The binder, an antibody Fv, covered a patch of the bacterial glycine cleavage system H protein where helices, strands and loops meet, mixing exposed nonpolar side chains with charged ones.

Target sequence: MAQYEIPQGLYYTRDHAWVKVEGNTIRIGITDFMQKLAGEITFIRIPRVGKTLAAGATLSSIQSGKWAGKIQVPLAGKVLAVNSELPGNPKLLNSDSYGAGWICVMEPDNLAAGLQDLIHGDDADKFFTEEHAKFAKPE

Starting antibody: VH: EVQLVQSGAEVKKPGSSVKVSCKASGYTSTAGIIHWVRQAPGQGLEWIGEILIYFGFYKYNQKFKDRATLTVDKSTSTAYMELSSLRSEDTAVYYCARSGFGEEERILKVWGQGTLVTVSS VL: DIQMTQSPSSVSASVGDRVTITCKASQSISKNLAWYQQKPGKSPKLLIYKAGTLASGVPSRFSDSGSGTDFTLTISSLQPEDFATYFCQQSYDSPWTFGGGTKVEIK

Structure prediction before any mutation:
């Protein structure tokens, strides 16, 4: 019955970050699938504006009543903007993960090269189908 | 059939660290949770923490949170437990154990063979 | 932390005996209890979970009962392979705590 939202036109990492290309910058958040598995998020540490991050580095730390975790940077680059609403209202990550729950905007070191390693289009549909099946199976 | 194979026994000096690995083989769901449990000689079982393999989400027993670090390498299906600032009372057999996700996520269905860590001064 | 108090700490029994092991939680855990068997030099093995569900391959001579704070594991007719140490574990609230164990020994 419950479904995970999968918007069209986004790029994804295998670690369930979404990436929206906005000109020469990217906007980053977590997928609906990831936020549902994390549970109600009670804390997030957002990156500082101006910070340079390598691919795979820690973008943010999150906590829920159930878990703690880290969100990895999808592309190397510099943080241009952050969602300053998130520390005071981390539930935005749960309620609007693709919209108001955005985490940061980055200027990538090499946008075109970075996007080649990301999942999108028909590959995204296949990816999410496989991901959802992994968590639907009993042991 | 799922199996958990742990790294070999370790002898450590007080103040050092140990890193124990736990590799899943056979059919595995990436939705699984790896728990770390220890058993001192002649003693009961003590839960250290857990990690959700797929996202690396973790939770520590508060007793260990300042000294234990749980990580996972999803590409090799290997979980790691590092315990720092070792003391003689950390001498124990360290087990990894796997639970499923959902209603069984705290039920330890599959256990590794154990890794003896001896801390001697 | 939820404390799990297991009794007795040991019991001597003969093949065919009925053995009862008690586990008491320091607060209600509903039915969030599992039982494990551990033989010397071996890893624990899951027997029962959710206070009544036998794990795959576990003989029907193993049963449990209880809810809330008081739980009982029963071996209706002890077999030679049942001589081991038994642990209860609560799965209600973190940290997931275990009882101190009950060693079942041959008489």
């Amino acid at each position: 019955m419950a479904q995970y939202e999968i918007p069209q036109g986004l790029y994804y990492t295998r670690d369930h970050a979404w990436v929206k290309v906005e000109g020469n910058t990217i906007r980053i958040g977590i997928t609906d699938f990831m936020q549902k598995l994390a549970g109600e998020i009670t804390f997030i540490r957002i990156p500082r504006v101006g910070k340079t991050l390598a691919a795979g580095a820690t973008l943010s730390s999150i906590q829920s009543g159930k878990w703690a975790g880290k969100i990895q940077v999808p592309l190397a680059g510099k943080v241009l903007a952050v969602n300053s609403e998130l520390p005071g209202n981390p539930k935005l990550l749960n309620s609007d993960s693709y919209g108001a729950g955005w985490i940061c905007v980055m200027e990538p070191d090499n946008l075109a090269a970075g996007l080649q390693d990301l999942i999108h289009g028909d590959d995204a549909d296949k990816f999410f189908t496989e991901e959802h099946a992994k968590f639907a199976k009993p042991e | 059939e799922v199996q958990l194979v742990q790294s070999g026994a370790e002898v450590k000096k007080p103040g050092s660290s140990v890193k124990v690995s736990c590799k899943a083989s056979g059919y595995t769901s990436t939705a699984g949770i790896i728990h770390w449990v220890r058993q001192a000689p002649g003693q009961g079982l003590e839960w250290i923490g857990e990690i959700l393999i797929y996202f690396g989400f973790y939770k520590y027993n508060q007793k260990f949170k300042d000294r234990a670090t749980l990580t996972v390498d999803k590409s090799t299906s290997t979980a790691y437990m590092e315990l720092s600032s070792l003391r003689s009372e950390d001498t124990a057999v360290y087990y990894c154990a796997r639970s499923g996700f959902g209603e069984e996520e705290r039920i330890l269905k599959v256990w590794g063979q154990g890794t003896l860590v001896t801390v001697s001064s | 932390d939820i404390q799990m108090t297991q009794s007795p700490s040991s019991v001597s029994a003969s093949v065919g005996d009925r053995v009862t092991i008690t586990c008491k939680a320091s607060q209600s855990i509903s039915k969030n209890l599992a039982w494990y068997q551990q033989k010397p030099g071996k890893s624990p093995k899951l027997l029962i979970y959710k206070a009544g569900t036998l794990a795959s391959g576990v003989p029907s001579r193993f049963s449990d009962s209880g809810s809330g704070t008081d739980f009982t594991l029963t071996i209706s007719s002890l077999q030679p392979e049942d001589f081991a140490t038994y642990f209860c574990q609560q799965s209600y609230d973190s940290p997931w705590t275990f009882g101190g164990g009950t060693k079942v020994e041959i008489k």

Residues are numbered sequentially along each chain, not by an antibody scheme. All structures and binding changes described here were predicted by computation, and none was observed experimentally.

## Step 1: F55V+F101E

Heavy-chain F55V+F101E replaced two aromatic rings. Phe55 had rested against target His16, Phe33, Met34 and Leu37, and Phe101 against target Leu37 and Phe135. Binding was predicted to be far poorer than for the starting design, which remained the running best. No reliable pose emerged. A smaller side chain and a new charge may both have suited this largely nonpolar surface badly.

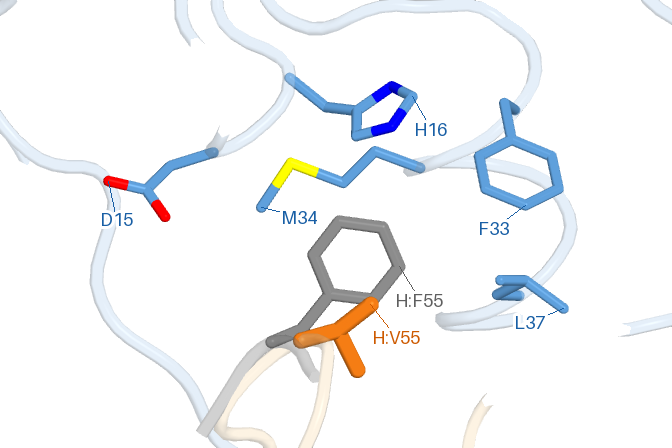
Heavy-chain F55V overlaid on the earlier pose, with the old side chain gray, the new one orange, and target residues including His16, Met34 and Leu37 blue. Only one of the repeated predictions is pictured each time, with dashes for its possible hydrogen bonds; a bond that most other predictions lack is treated as absent in the text.

## Step 2: I33F+F101I

Heavy-chain I33F+F101I enlarged Ile33, which touched target Trp67, and removed the ring beside target Leu37 and Phe135. The variant was expected to bind far worse than the running best. Its placement was uncertain, so crowding at Trp67 was only a possible explanation.

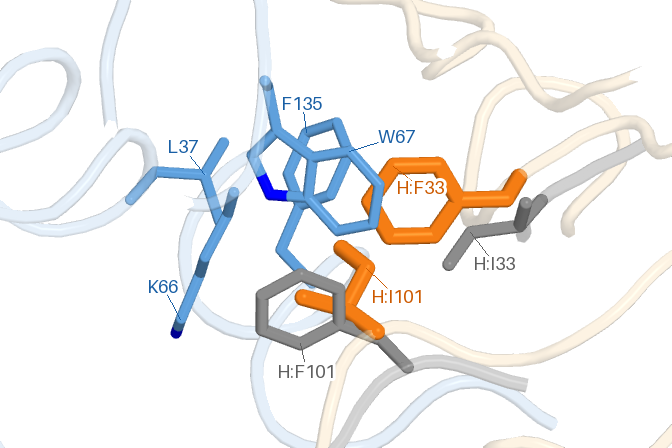
Heavy-chain I33F+F101I with target Leu37, Lys66, Trp67 and Phe135.

## Step 3: S29N+L52H

Heavy-chain S29N+L52H altered Ser29, which grazed target Lys134, and Leu52, which lay against target Trp67. The modelled interface ranked far below that of the running best. No dependable structure was obtained, but polar histidine may have been a poor substitute for leucine against the indole ring.

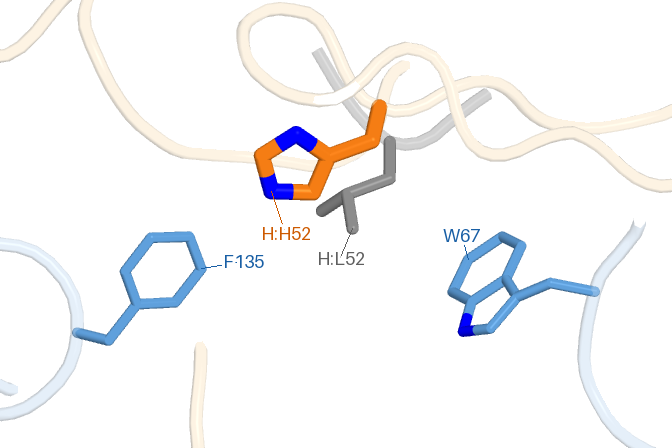
Heavy-chain L52H overlaid on the earlier pose, beside target Trp67 and Phe135.

## Step 4: F57Y+G100E

Heavy-chain F57Y+G100E added a hydroxyl to the ring lying among target Met34, Ala38, Ile62, Trp67 and Gly69, and an acid where glycine had brushed target Glu139. The computed complex appeared far less stable than the running best, and its geometry was unresolved. Burial of the hydroxyl or repulsion between the glutamates could have contributed.

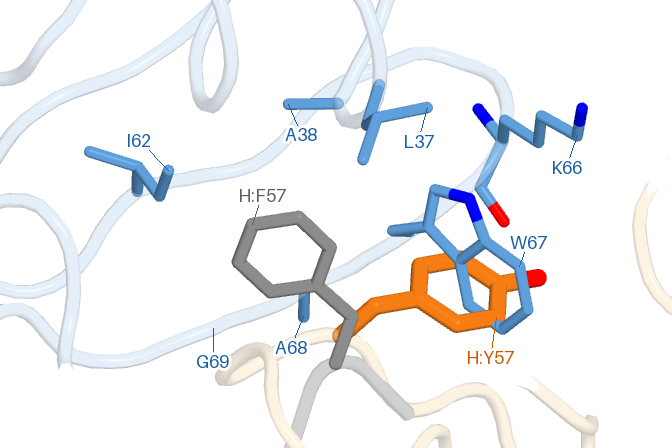
Heavy-chain F57Y overlaid on the earlier pose, near target Ala38, Ile62, Trp67 and Gly69.

## Step 5: Y54K

Heavy-chain Y54K replaced a tyrosine that contacted target His16, Glu131 and Phe135 and hydrogen-bonded to Glu131 and the Arg14 backbone. Predicted binding was far better, and this variant became the running best.

Lysine kept the backbone bond and the Phe135 contact while forming a salt bridge with Glu131. Elsewhere, heavy-chain Glu50 gained a hydrogen bond to target Trp67, and heavy-chain Phe101 lost contact with target Leu37. Lysine probably suited the site because its methylene groups could lie against a ring while its amine paired with the acid.

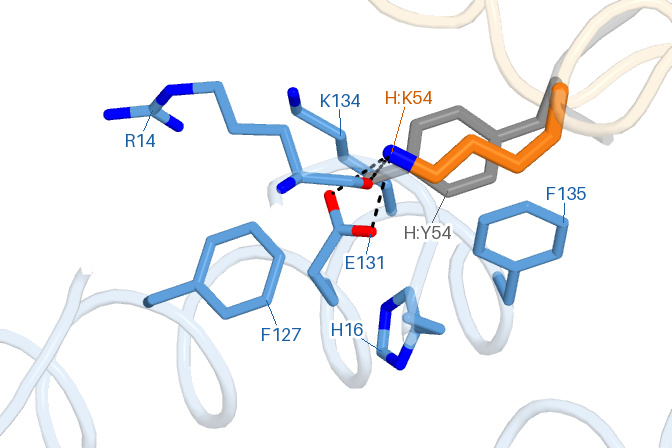
Heavy-chain Y54K with target Arg14, His16, Glu131 and Phe135.

## Step 6: F55T+E105Y

With Lys54 carried forward, heavy-chain F55T+E105Y removed the ring against target His16, Phe33, Met34 and Leu37, along with a salt bridge to target Lys66. The antibody was predicted to bind far worse than the running best. It could not be placed reliably, and either loss might have mattered.

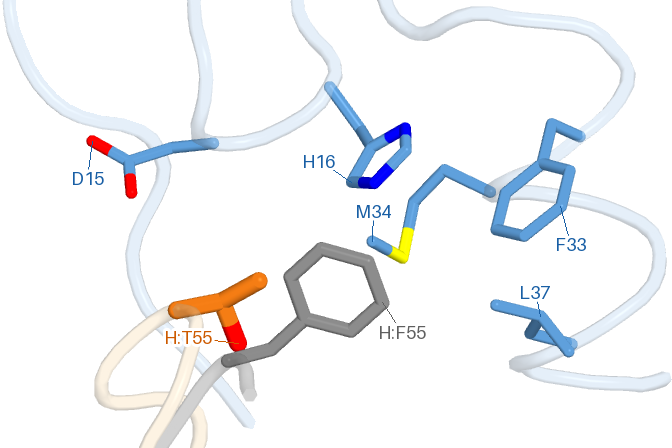
Heavy-chain F55T with target His16, Phe33, Met34 and Leu37.

## Step 7: T30D+F57W

Heavy-chain T30D+F57W changed Thr30, which only skimmed target Lys134 and Phe135, and Phe57, which sat among target Met34, Ala38, Ile62, Trp67 and Gly69. The predicted interface was far better than that of the running best, and both substitutions were carried forward.

Heavy-chain Asp30 formed a salt bridge with target Lys134, although it also approached the like-charged Glu131. Heavy-chain Trp57 kept the old ring's partners, added target Ala68 and hydrogen-bonded to the Lys70 backbone. An indole offers more surface than a phenyl ring, as well as an NH donor. Meanwhile, heavy-chain Lys54 came near the positive target Lys134, heavy-chain Glu50 lost its bond to target Trp67, and heavy-chain Phe55 left target Phe33. The gains apparently outweighed these costs, though neither substitution was tested alone.

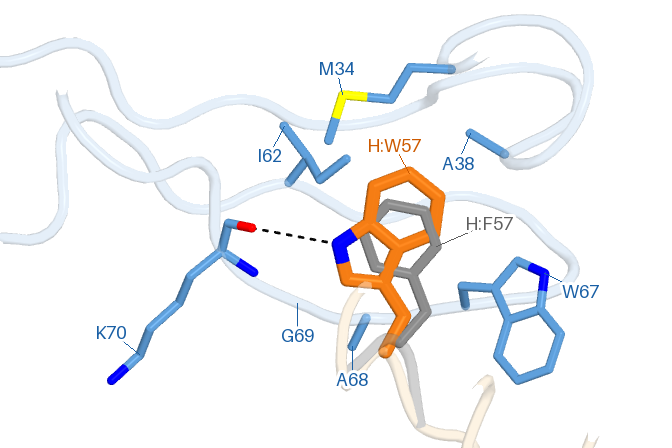
Heavy-chain F57W with target Met34, Ile62, Trp67, Ala68 and Lys70.

## Step 8: L52W+W57L

Heavy-chain L52W+W57L exchanged the leucine on target Trp67 with the tryptophan reaching from target Met34 to the Lys70 backbone. The modelled complex looked far less stable than the running best, with no trustworthy pose. Composition was unchanged, which suggested that the location of the bulk mattered. Leucine also could not supply the indole's hydrogen bond.

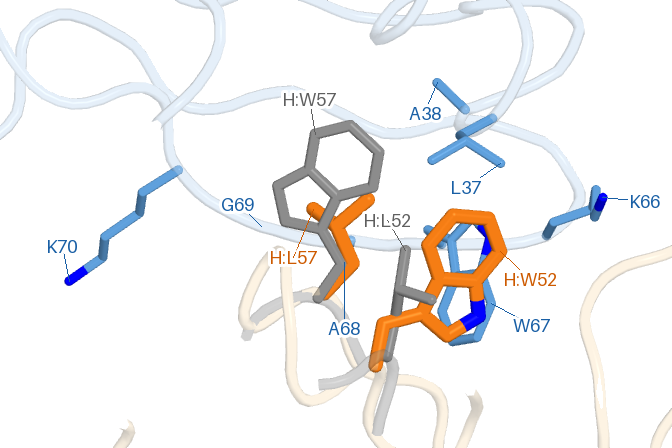
Heavy-chain L52W+W57L overlaid on the earlier pose, near target Leu37, Trp67 and Lys70.

## Step 9: F55G

Heavy-chain F55G deleted the side chain that by then touched target Asp15, His16, Met34 and Leu37. Binding was predicted to be far poorer than for the running best. The antibody adopted a different pose, in which Gly55 merely grazed target His132. This single substitution suggested that the ring anchored the original arrangement, although glycine may also have loosened the loop.

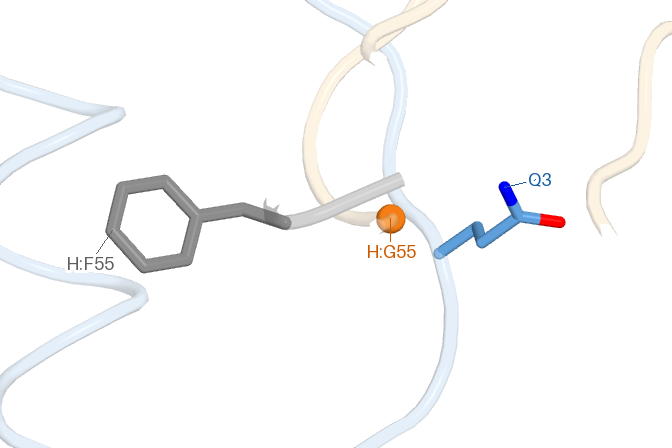
Heavy-chain F55G, with the earlier binder overlaid on the new pose and target Gln3 drawn.

## Step 10: L52Y

Heavy-chain L52Y put a phenol ring in place of the leucine against target Trp67. The variant was expected to bind far worse than the running best. Tyrosine retained Trp67 and reached target Phe135, but heavy-chain Trp57 lost its bond to target Lys70, and heavy-chain Ala31 lost contact with target Lys134. The larger residue probably gained its contact by displacing its neighbours.

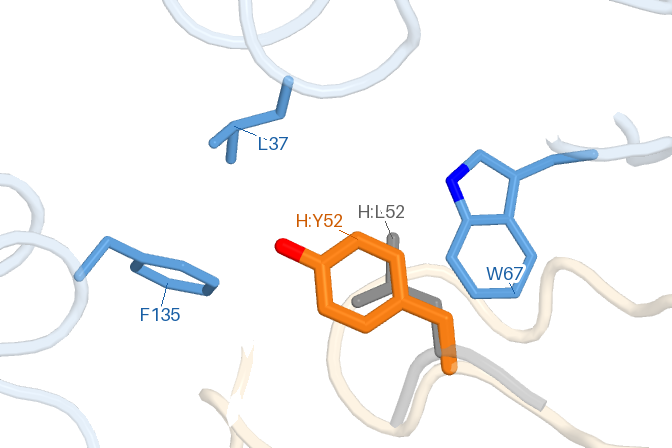
Heavy-chain L52Y with target Leu37, Trp67 and Phe135.

## Step 11: Y58E+E104L

Heavy-chain Y58E+E104L changed Tyr58, which lay on target Ala68 and shared a backbone hydrogen bond with it, and Glu104, which touched target Pro138. The computed interface ranked below that of the running best.

The backbone bond survived, but both side-chain contacts disappeared. Heavy-chain Trp57 lost target Ile62, heavy-chain Lys59 its bond to target Gly65, and heavy-chain Glu105 its salt bridge to target Lys66. New contacts with target Trp67, Pro138 and Glu139 seemingly did not compensate.

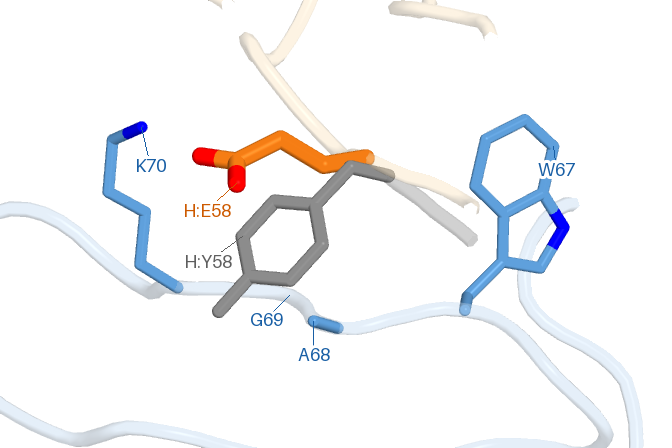
Heavy-chain Y58E with target Trp67, Ala68, Gly69 and Lys70.

## Step 12: A31R+F55E

Heavy-chain A31R+F55E put charges where Ala31 had met target Lys134 and Phe135, and where Phe55 had met target Asp15, His16, Met34 and Leu37. The predicted complex appeared far less stable than the running best. No clear pose was found, but each new charge may have faced a like one, arginine at Lys134 and glutamate at Asp15.

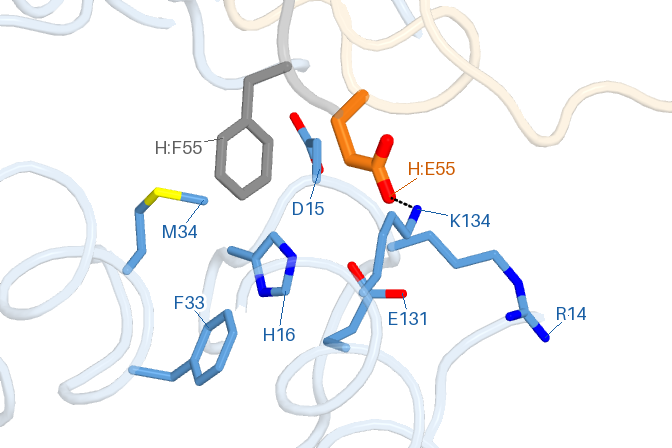
Heavy-chain F55E with target Asp15, His16, Phe33 and Met34.

## Step 13: A31V+K54Y

Heavy-chain A31V+K54Y enlarged the alanine against target Lys134 and Phe135 and restored tyrosine in place of the lysine paired with target Glu131. Predicted binding was poorer than for the running best. Valine kept alanine's partners. Tyrosine hydrogen-bonded to Glu131, but the salt bridge and the bond to target Arg14 were gone, as were the contacts of heavy-chain Phe55 with target Met34 and heavy-chain Trp57 with target Ile62. This agreed with step 5, though valine's share remained unknown.

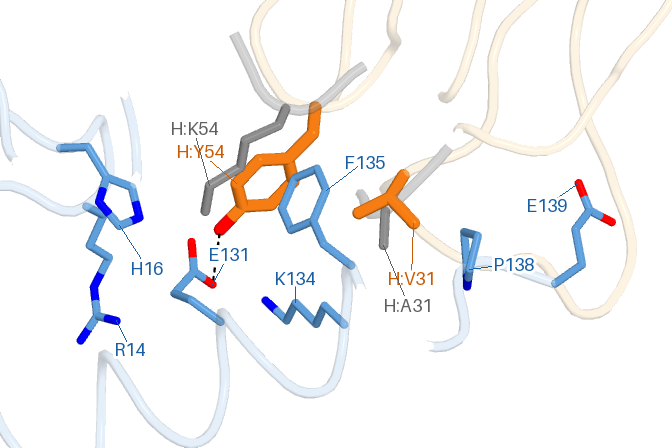
Heavy-chain A31V+K54Y with target Arg14, Glu131, Lys134 and Phe135.

## Step 14: F101V+G102R

Heavy-chain F101V+G102R shrank the residue on target Phe135 and replaced a glycine that had no consistent target contact. The antibody was predicted to bind better, and it became the running best.

Valine still reached Phe135, while arginine lay against target Ala136 and hydrogen-bonded to its backbone. Heavy-chain Glu50 regained its bond to target Trp67, heavy-chain Leu52 picked up target Leu37, and heavy-chain Glu105 traded its salt bridge with target Lys66 for contact with Pro138. A ring thus seemed dispensable at position 101, but the gain could be assigned only to the pair.

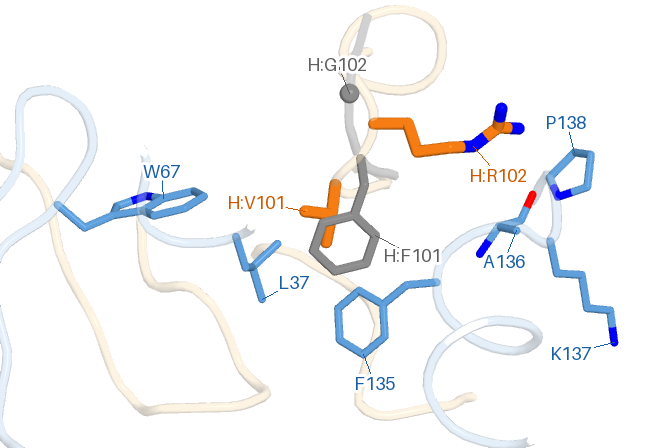
Heavy-chain F101V+G102R with target Leu37, Phe135, Ala136 and Pro138.

## Step 15: I33V+K54H

Heavy-chain I33V+K54H trimmed Ile33, by then only brushing target Trp67, and replaced the lysine that engaged target Glu131 and Phe135. The modelled interface was worse than that of the running best. Valine remained marginal, and histidine kept Phe135 but offered Glu131 only a hydrogen bond. Target Leu37 shifted its contact from heavy-chain Leu52 to Trp57, which lost its bond to target Lys70. Histidine, shorter than lysine and mostly neutral, was plausibly the weaker partner for the acid.

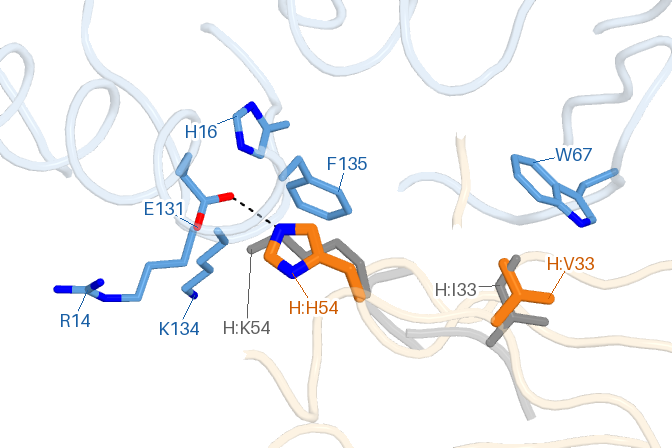
Heavy-chain I33V+K54H with target Trp67, Glu131 and Phe135.

## What the predictions favored

The best design overall came from step 14. It carried heavy-chain T30D+Y54K+F57W+F101V+G102R with an unchanged light chain, and was predicted to bind far better than the start, through a confidently modelled interface.

Final sequence: VH: EVQLVQSGAEVKKPGSSVKVSCKASGYTSDAGIIHWVRQAPGQGLEWIGEILIKFGWYKYNQKFKDRATLTVDKSTSTAYMELSSLRSEDTAVYYCARSGVREEERILKVWGQGTLVTVSS VL: DIQMTQSPSSVSASVGDRVTITCKASQSISKNLAWYQQKPGKSPKLLIYKAGTLASGVPSRFSDSGSGTDFTLTISSLQPEDFATYFCQQSYDSPWTFGGGTKVEIK

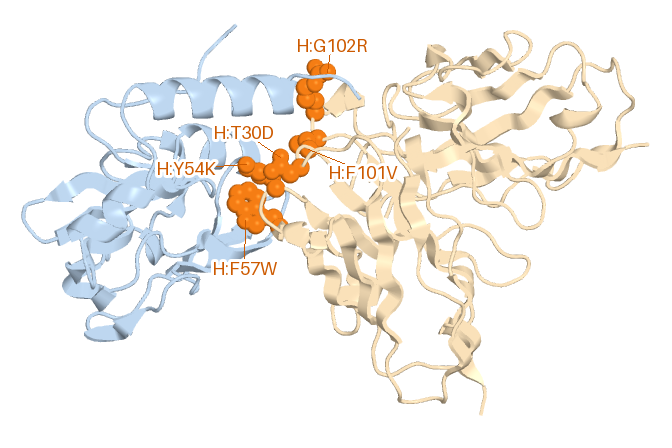
The final complex, with the target pale blue, the binder pale orange and the side chains that differ from the start as orange spheres.

The heavy chain carried the interface, with a nonpolar core in CDR-H2. There the predictions favored Phe55 against target His16, Met34 and Leu37, a large ring with a hydrogen-bond donor at position 57, and the modestly sized Leu52 on target Trp67.

Around that core, they favored complementary charges: heavy-chain Lys54 for target Glu131, the only gain traced to a single substitution, with heavy-chain Asp30 facing target Lys134 and heavy-chain Arg98 facing target Glu139. In CDR-H3, the small nonpolar Val101 sufficed when accompanied by Arg102, which reached the target backbone.

The changes to avoid, by these predictions, were small or polar residues at heavy-chain position 55, rings at 52 and loss of the positive charge at 54, with the caution that several were tested only in pairs.